# Editing a minibinder against an M67 family peptidase

The target is an M67 family peptidase from Chloroflexota, possibly a single domain of the full protein. Its site centres on a helix with nonpolar side chains, bordered by charged and polar residues on neighbouring strands and loops.

Target sequence: MRCLGCSDLDAMSVVFRLRKKHWQQMRADAAHKAPEEACGLVAGLEGTSTKVYAVENSLHSPVKFRMDAQQQVDAFLKIEKKGWELAAIYHSHPNGPETPSITDIAEAAYPDVIHLIWSGLNGEWQCRGFIIRQGAFVEIGLEVLDQE

Starting binder, 85 residues: MEREFREEKRRGLRQLRYLFAIFKNAFAEIREGEPEDWEADLEDPDSILETFSEYLDNEAMYELFESDPEKLQRIRRILLSFARR

The binder initially set helices 1, 3 and 4 against the target's Ala69, Val73, Phe76 and Leu77, with salt bridges to the target's Asp74, Glu85 and Asp112. All structures and changes in binding described here were computed, and none was checked by measurement. Each round edited the template, meaning the best binder so far.

## Round 1: Ile22→Arg and Asn25→Arg

With these two helix 1 edits, the design was far inferior by the score. Ile22 had packed against the target's Gln72, Phe76 and Tyr110, and Asn25 had hydrogen-bonded to that tyrosine. The variant could not be placed reliably. Burying a charge at position 22 was probably costly, although either arginine could have been responsible.

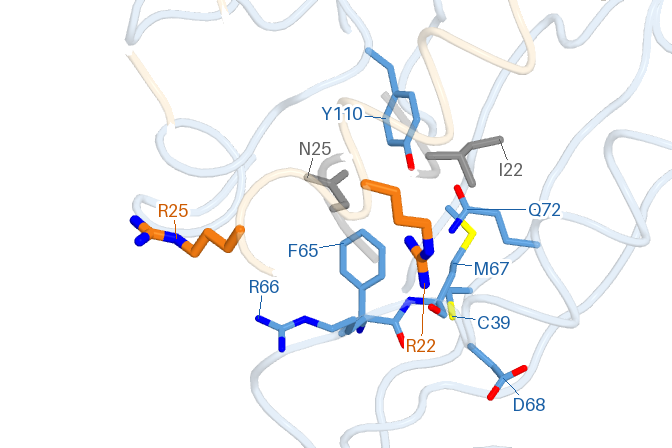
Ile22→Arg and Asn25→Arg laid onto the earlier pose, with old side chains gray, new ones orange and target residues, including Arg66, Gln72 and Tyr110, blue. Throughout, dashed lines are the polar contacts of just the one model drawn; some don't hold up in repeat predictions, and the text doesn't count them.

## Round 2: Glu36→Leu and Leu64→Phe

The score rated this pair superior, and it became the template. Loop position 36 had no lasting target contact either way. In helix 3, Leu64 had touched the target's Ala69 and made a backbone hydrogen bond to Gln70. Phe64 kept both and also packed against the target's Gln70 and Val73, while the binder's Lys71 replaced Phe65 as a Val73 contact. The broad ring plausibly covered this patch better, though it was not tested alone.

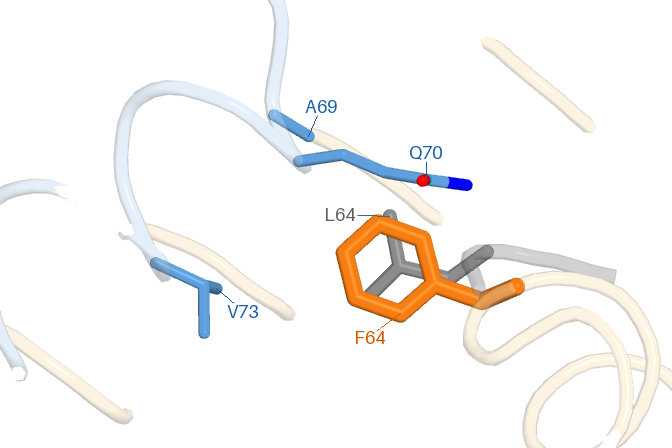
Leu64→Phe beside the target's Ala69, Gln70 and Val73.

## Round 3: Ile22→Ser and Arg74→Val

This variant proved greatly inferior by the score. Ile22 had rested on the target's Gln72 and Val73, and Arg74, in helix 4, on the target's Leu77. No dependable pose emerged afterward. Both edits shortened interface side chains, so lost packing was a likely cause.

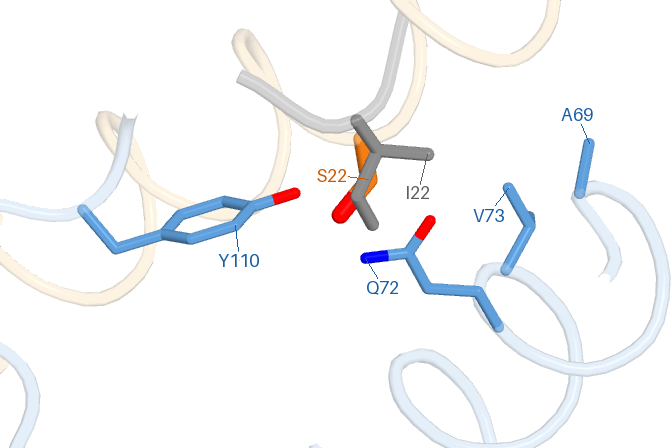
Ile22→Ser with the target's Ala69, Gln72, Val73 and Tyr110.

## Round 4: Ile22→Met and Ile75→Leu

By the score the result was superior, and both edits were carried forward. Met22 retained the contacts with the target's Gln72 and Val73 and also reached Phe76, as suits a long, flexible, nonpolar side chain. Position 75, in helix 4, only grazed the target before and after. The binder's Arg11 and Gln15 gained packing on the target's Glu85, and Gln15 bonded to the backbone of the target's Leu86, while the binder's Lys71 left Val73. Methionine seemed the likelier contributor, but the edits were not separated.

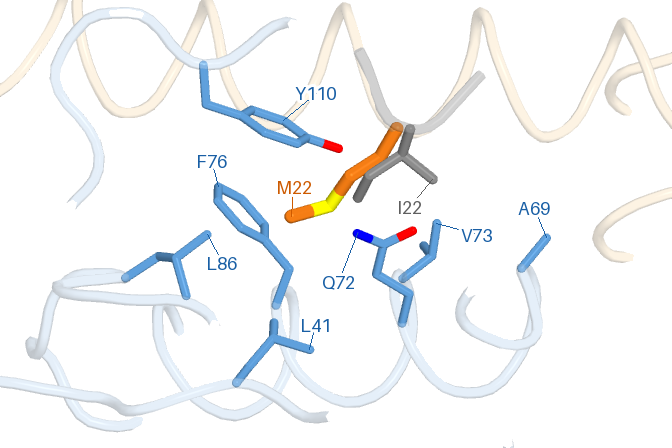
Ile22→Met among target residues including Gln72, Val73, Phe76 and Tyr110.

## Round 5: Asn58→His

The edit came out about level by the score, so the template stayed. Neither side chain at this loop position held on to the target. The binder's Arg11 and Gln15 lost packing on the target's Glu85 and Leu86, respectively, without evident cost.

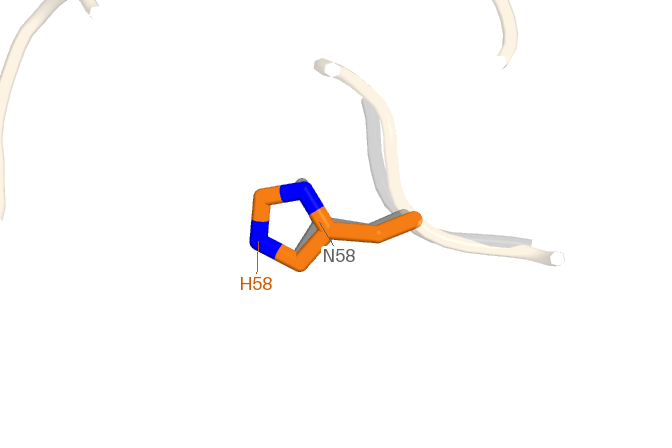
Asn58→His, with no target residue close enough to draw.

## Round 6: Asn25→Gln and Ile30→Ala

These helix 1 edits were inferior by the score and were dropped. Asn25 had only brushed the target's Tyr110, whereas the longer Gln25 hydrogen-bonded to it and packed on the target's Arg66. Position 30 stayed off the interface. However, the binder's Gln15 traded its contacts with the target's Glu85 and Leu86 for one with Phe76. That loss, or weaker internal support from Ala30, may have outweighed the new bond.

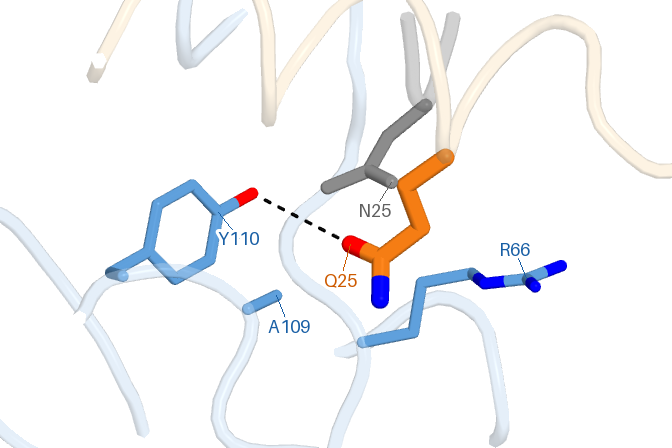
Asn25→Gln near the target's Arg66, Ala109 and Tyr110.

## Round 7: Tyr18→Ala and Asn25→Gln

Superior by the score, this combination became the template. In helix 1, Tyr18 had packed on the target's Phe76, Leu86, Tyr110 and Val113 and bonded to the backbone of Asp112 and Val113. Ala18 touched only Tyr110. Gln25 went from asparagine's glancing contact to packing on the target's Arg66 and hydrogen-bonding to Gln72 and the Met67 backbone.

Removing the bulky ring may have let the helix settle where glutamine could reach those partners. Since Gln25 also appeared in round 6, its accompanying edit evidently mattered.

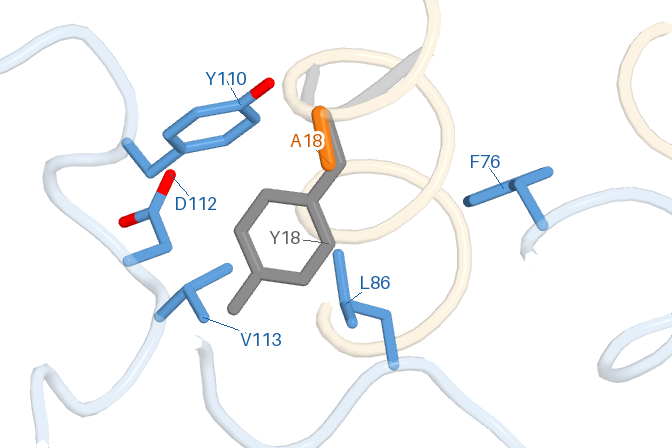
Tyr18→Ala facing the target's Phe76, Leu86, Tyr110, Asp112 and Val113.

## Round 8: Glu7→Arg and Arg10→Glu

Swapping these helix 1 charges left the design far inferior by the score. Neither position engaged the target steadily before or after, so the contacts did not explain the drop.

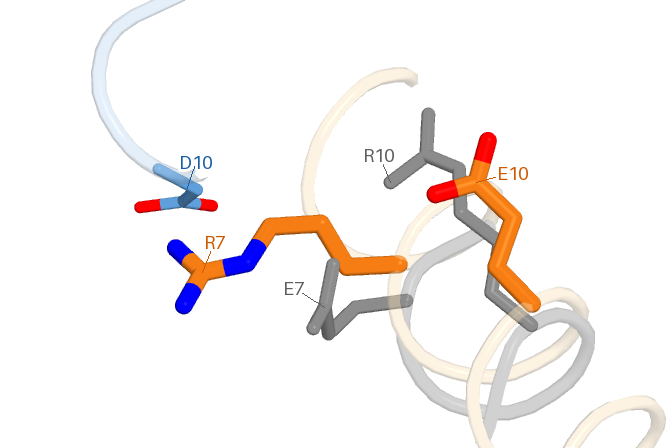
Glu7→Arg and Arg10→Glu, shown with the target's Asp10.

## Round 9: Arg31→Lys and Glu39→Pro

The score judged this pair markedly inferior. Both loop positions remained off the interface. Elsewhere, the binder's Phe23 and Arg74 lost packing on the target's Val73 and Lys81, respectively, while the binder's Leu75 gained the target's Leu77. Proline restricts the backbone and might have shifted the helices, but its effect was not isolated.

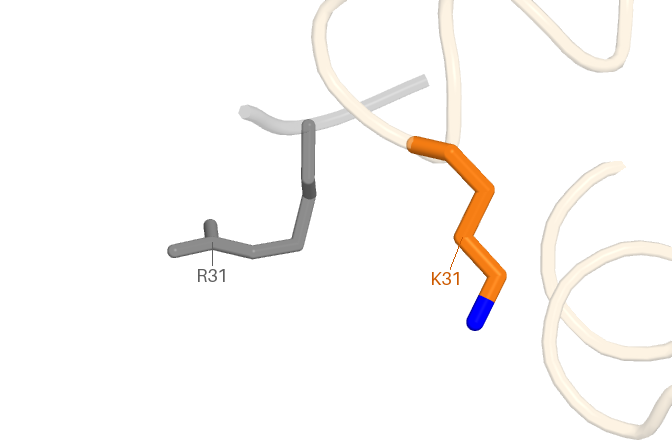
Arg31→Lys with the old binder laid onto the new pose, and no target residue close enough to draw.

## Round 10: Leu19→Phe

This single helix 1 edit was inferior by the score, and by a wide margin. Both side chains packed on the target's Phe76. With the ring, however, the binder's Arg14 lost packing on the target's Asp112, Ala18 lost the target's Tyr110, and Gln25 lost its bond to the target's Met67. The extra bulk probably pushed the helix out of position.

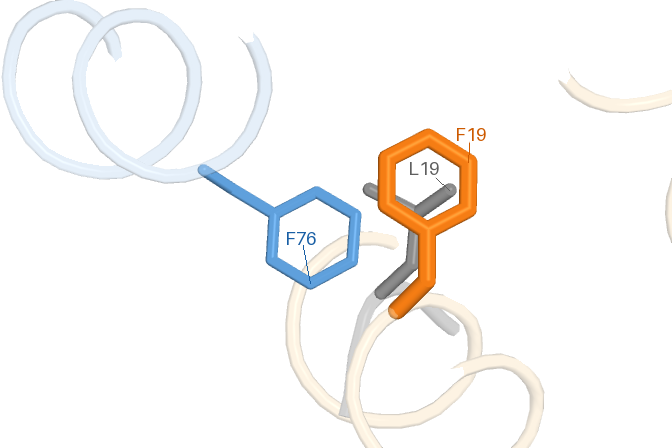
Leu19→Phe against the target's Phe76.

## Round 11: Phe82→Tyr

Adding a hydroxyl in helix 4 gave a design far inferior by the score. Either ring merely skimmed the target's Glu80. The binder's Ala26 gained the target's Ala69, but Ala18 parted from the target's Tyr110 and Gln25 lost its bond to the target's Gln72. The hydroxyl may have disturbed how the binder's helices fitted together.

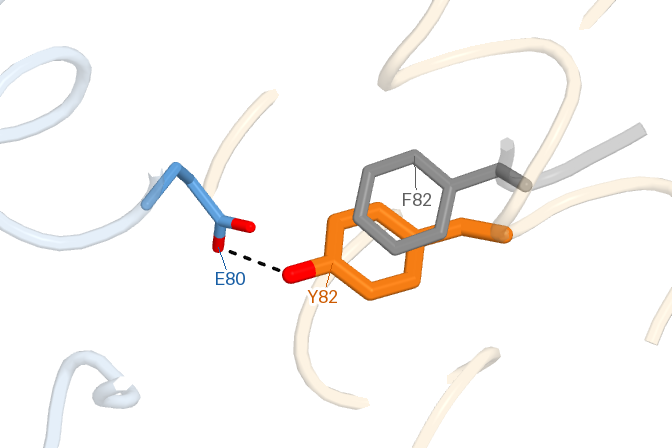
Phe82→Tyr near the target's Glu80.

## Round 12: Asn58→His

On the current template this edit was superior by the score, and it was kept. The loop residue again made no lasting target contact, leaving the gain unexplained. The same edit had been neutral in round 5, before Ala18 and Gln25 were adopted.

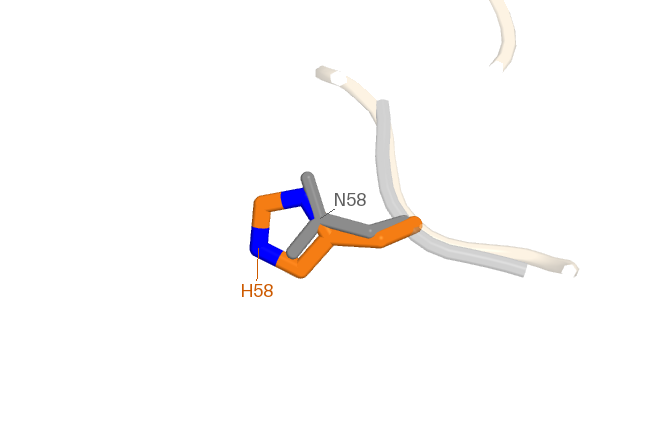
Asn58→His, with no target residue within drawing range.

## Round 13: Glu32→Gly and Leu56→Val

By the score, these loop edits were heavily inferior. Neither original residue had a steady target contact, yet the variant yielded no trustworthy pose. Glycine's flexibility or valine's shorter reach may have loosened the binder's fold.

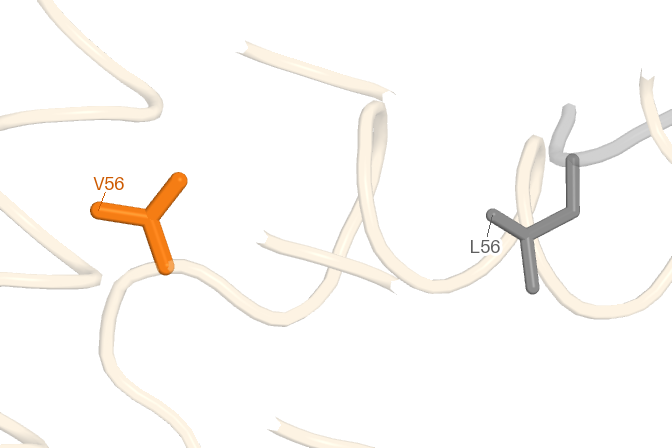
Leu56→Val laid onto the earlier pose, with no target residue close enough to draw.

## Round 14: Ile78→Val

Trimming one carbon in helix 4 made the design far inferior by the score. Ile78 had packed on the target's Leu77 and Glu80, which Val78 scarcely reached. The binder's Arg11 also lost packing on the target's Glu85. Isoleucine's length appeared necessary to close this gap.

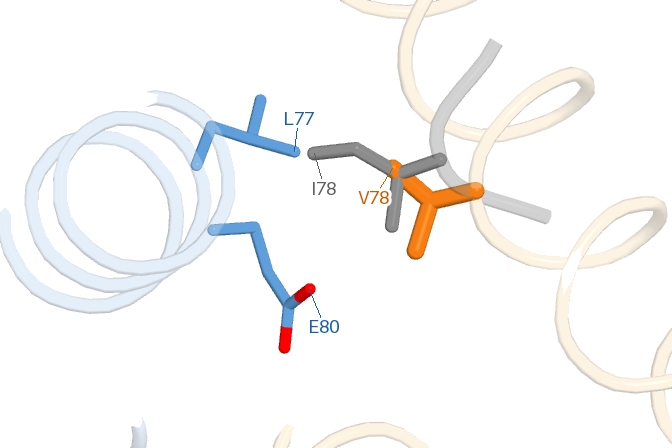
Ile78→Val opposite the target's Leu77 and Glu80.

## Round 15: Arg11→His and Met22→Phe

The score placed this helix 1 pair as much inferior. His11 still packed on the target's Glu85, but a hydrogen bond replaced the salt bridge. Phe22 kept methionine's contacts with the target's Gln72, Phe76 and Tyr110, gave up Val73, and reached Leu41, Leu86 and Ile89.

The binder's Glu29 gained the target's Arg66, but Gln25 lost the target's Arg66 and Met67, and Ala18 lost Tyr110. The weaker charge pairing, a helix displaced by the rigid ring, or both could account for the result.

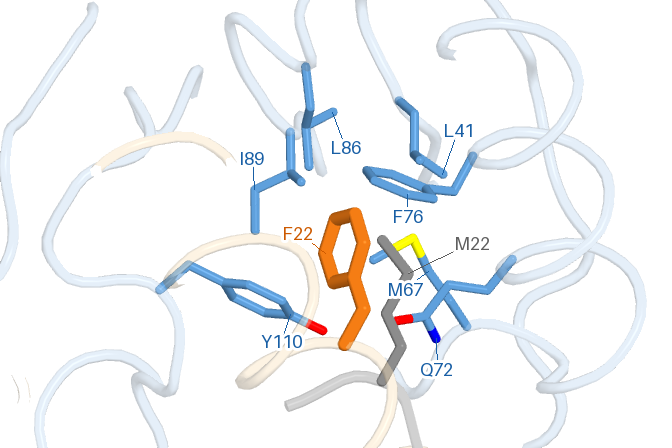
Met22→Phe among target residues including Leu41, Gln72, Phe76, Leu86, Ile89 and Tyr110.

## Round 16: Ala40→Val and Phe82→Tyr

This variant was substantially inferior by the score. Loop position 40 stayed clear of the target. Tyr82 hydrogen-bonded to the target's Glu80, which Phe82 had only grazed. However, the binder's Met22 and Phe65 lost the target's Val73, and Ile78 lost the target's Leu77. As in round 11, tyrosine came with lost contacts elsewhere, though Val40 may have contributed here.

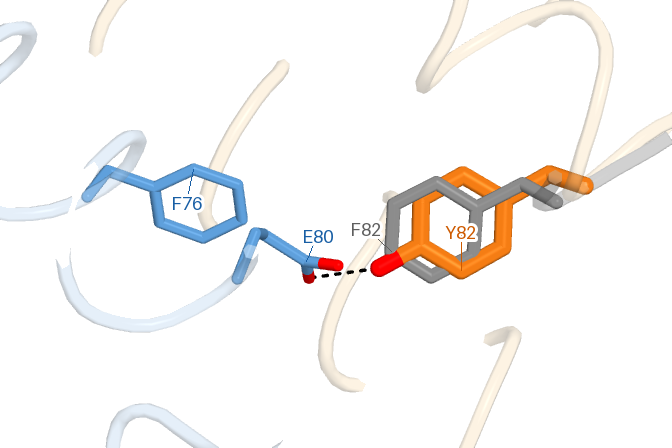
Phe82→Tyr with the target's Phe76 and Glu80.

## What this target wants from a binder

The best design was the template from round 12, far superior to the start by the score and with a confidently predicted interface. It carried Tyr18→Ala, Ile22→Met, Asn25→Gln, Glu36→Leu, Asn58→His, Leu64→Phe and Ile75→Leu.

Final binder: MEREFREEKRRGLRQLRALFAMFKQAFAEIREGEPLDWEADLEDPDSILETFSEYLDHEAMYEFFESDPEKLQRLRRILLSFARR

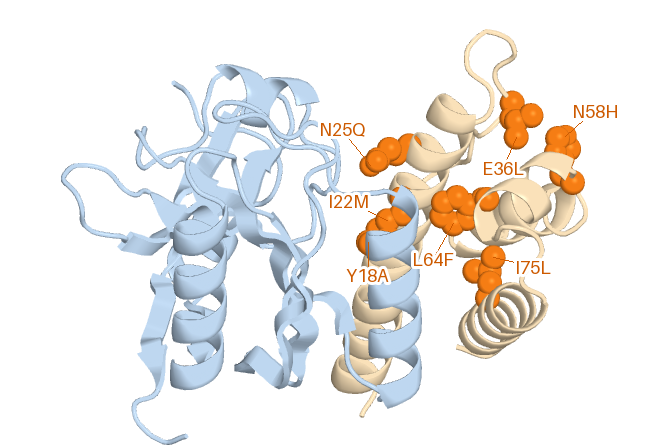
The final complex, with the target pale blue, the binder pale orange and side chains that differ from the start as orange spheres.

The predictions favor closely fitted nonpolar side chains along the target's helix. In the binder, that meant Leu19 and flexible Met22 on the target's Phe76, Phe23, Phe64 and Phe65 around the target's Val73, and Ile78 on the target's Leu77. They also favor a small residue at binder position 18 together with Gln25, long enough to bond to the target's Gln72 and Met67 backbone.

At the rim, the modelled binder paired Arg11, Arg17, Lys71 and Arg85 with the target's Glu85, Asp112, Asp74 and Glu80, respectively, while the binder's Gln15 bonded to the target's Leu86 backbone. Most of these were never edited, so their individual value is uncertain.

In the binder, the predictions argue against a ring at 19, a shorter side chain at 78 and tyrosine at 82. Charged, tiny or aromatic residues at 22 also fared poorly, though always alongside another edit. Positions away from the interface were not safe to change freely, and an added contact was a poor guide when established ones were lost.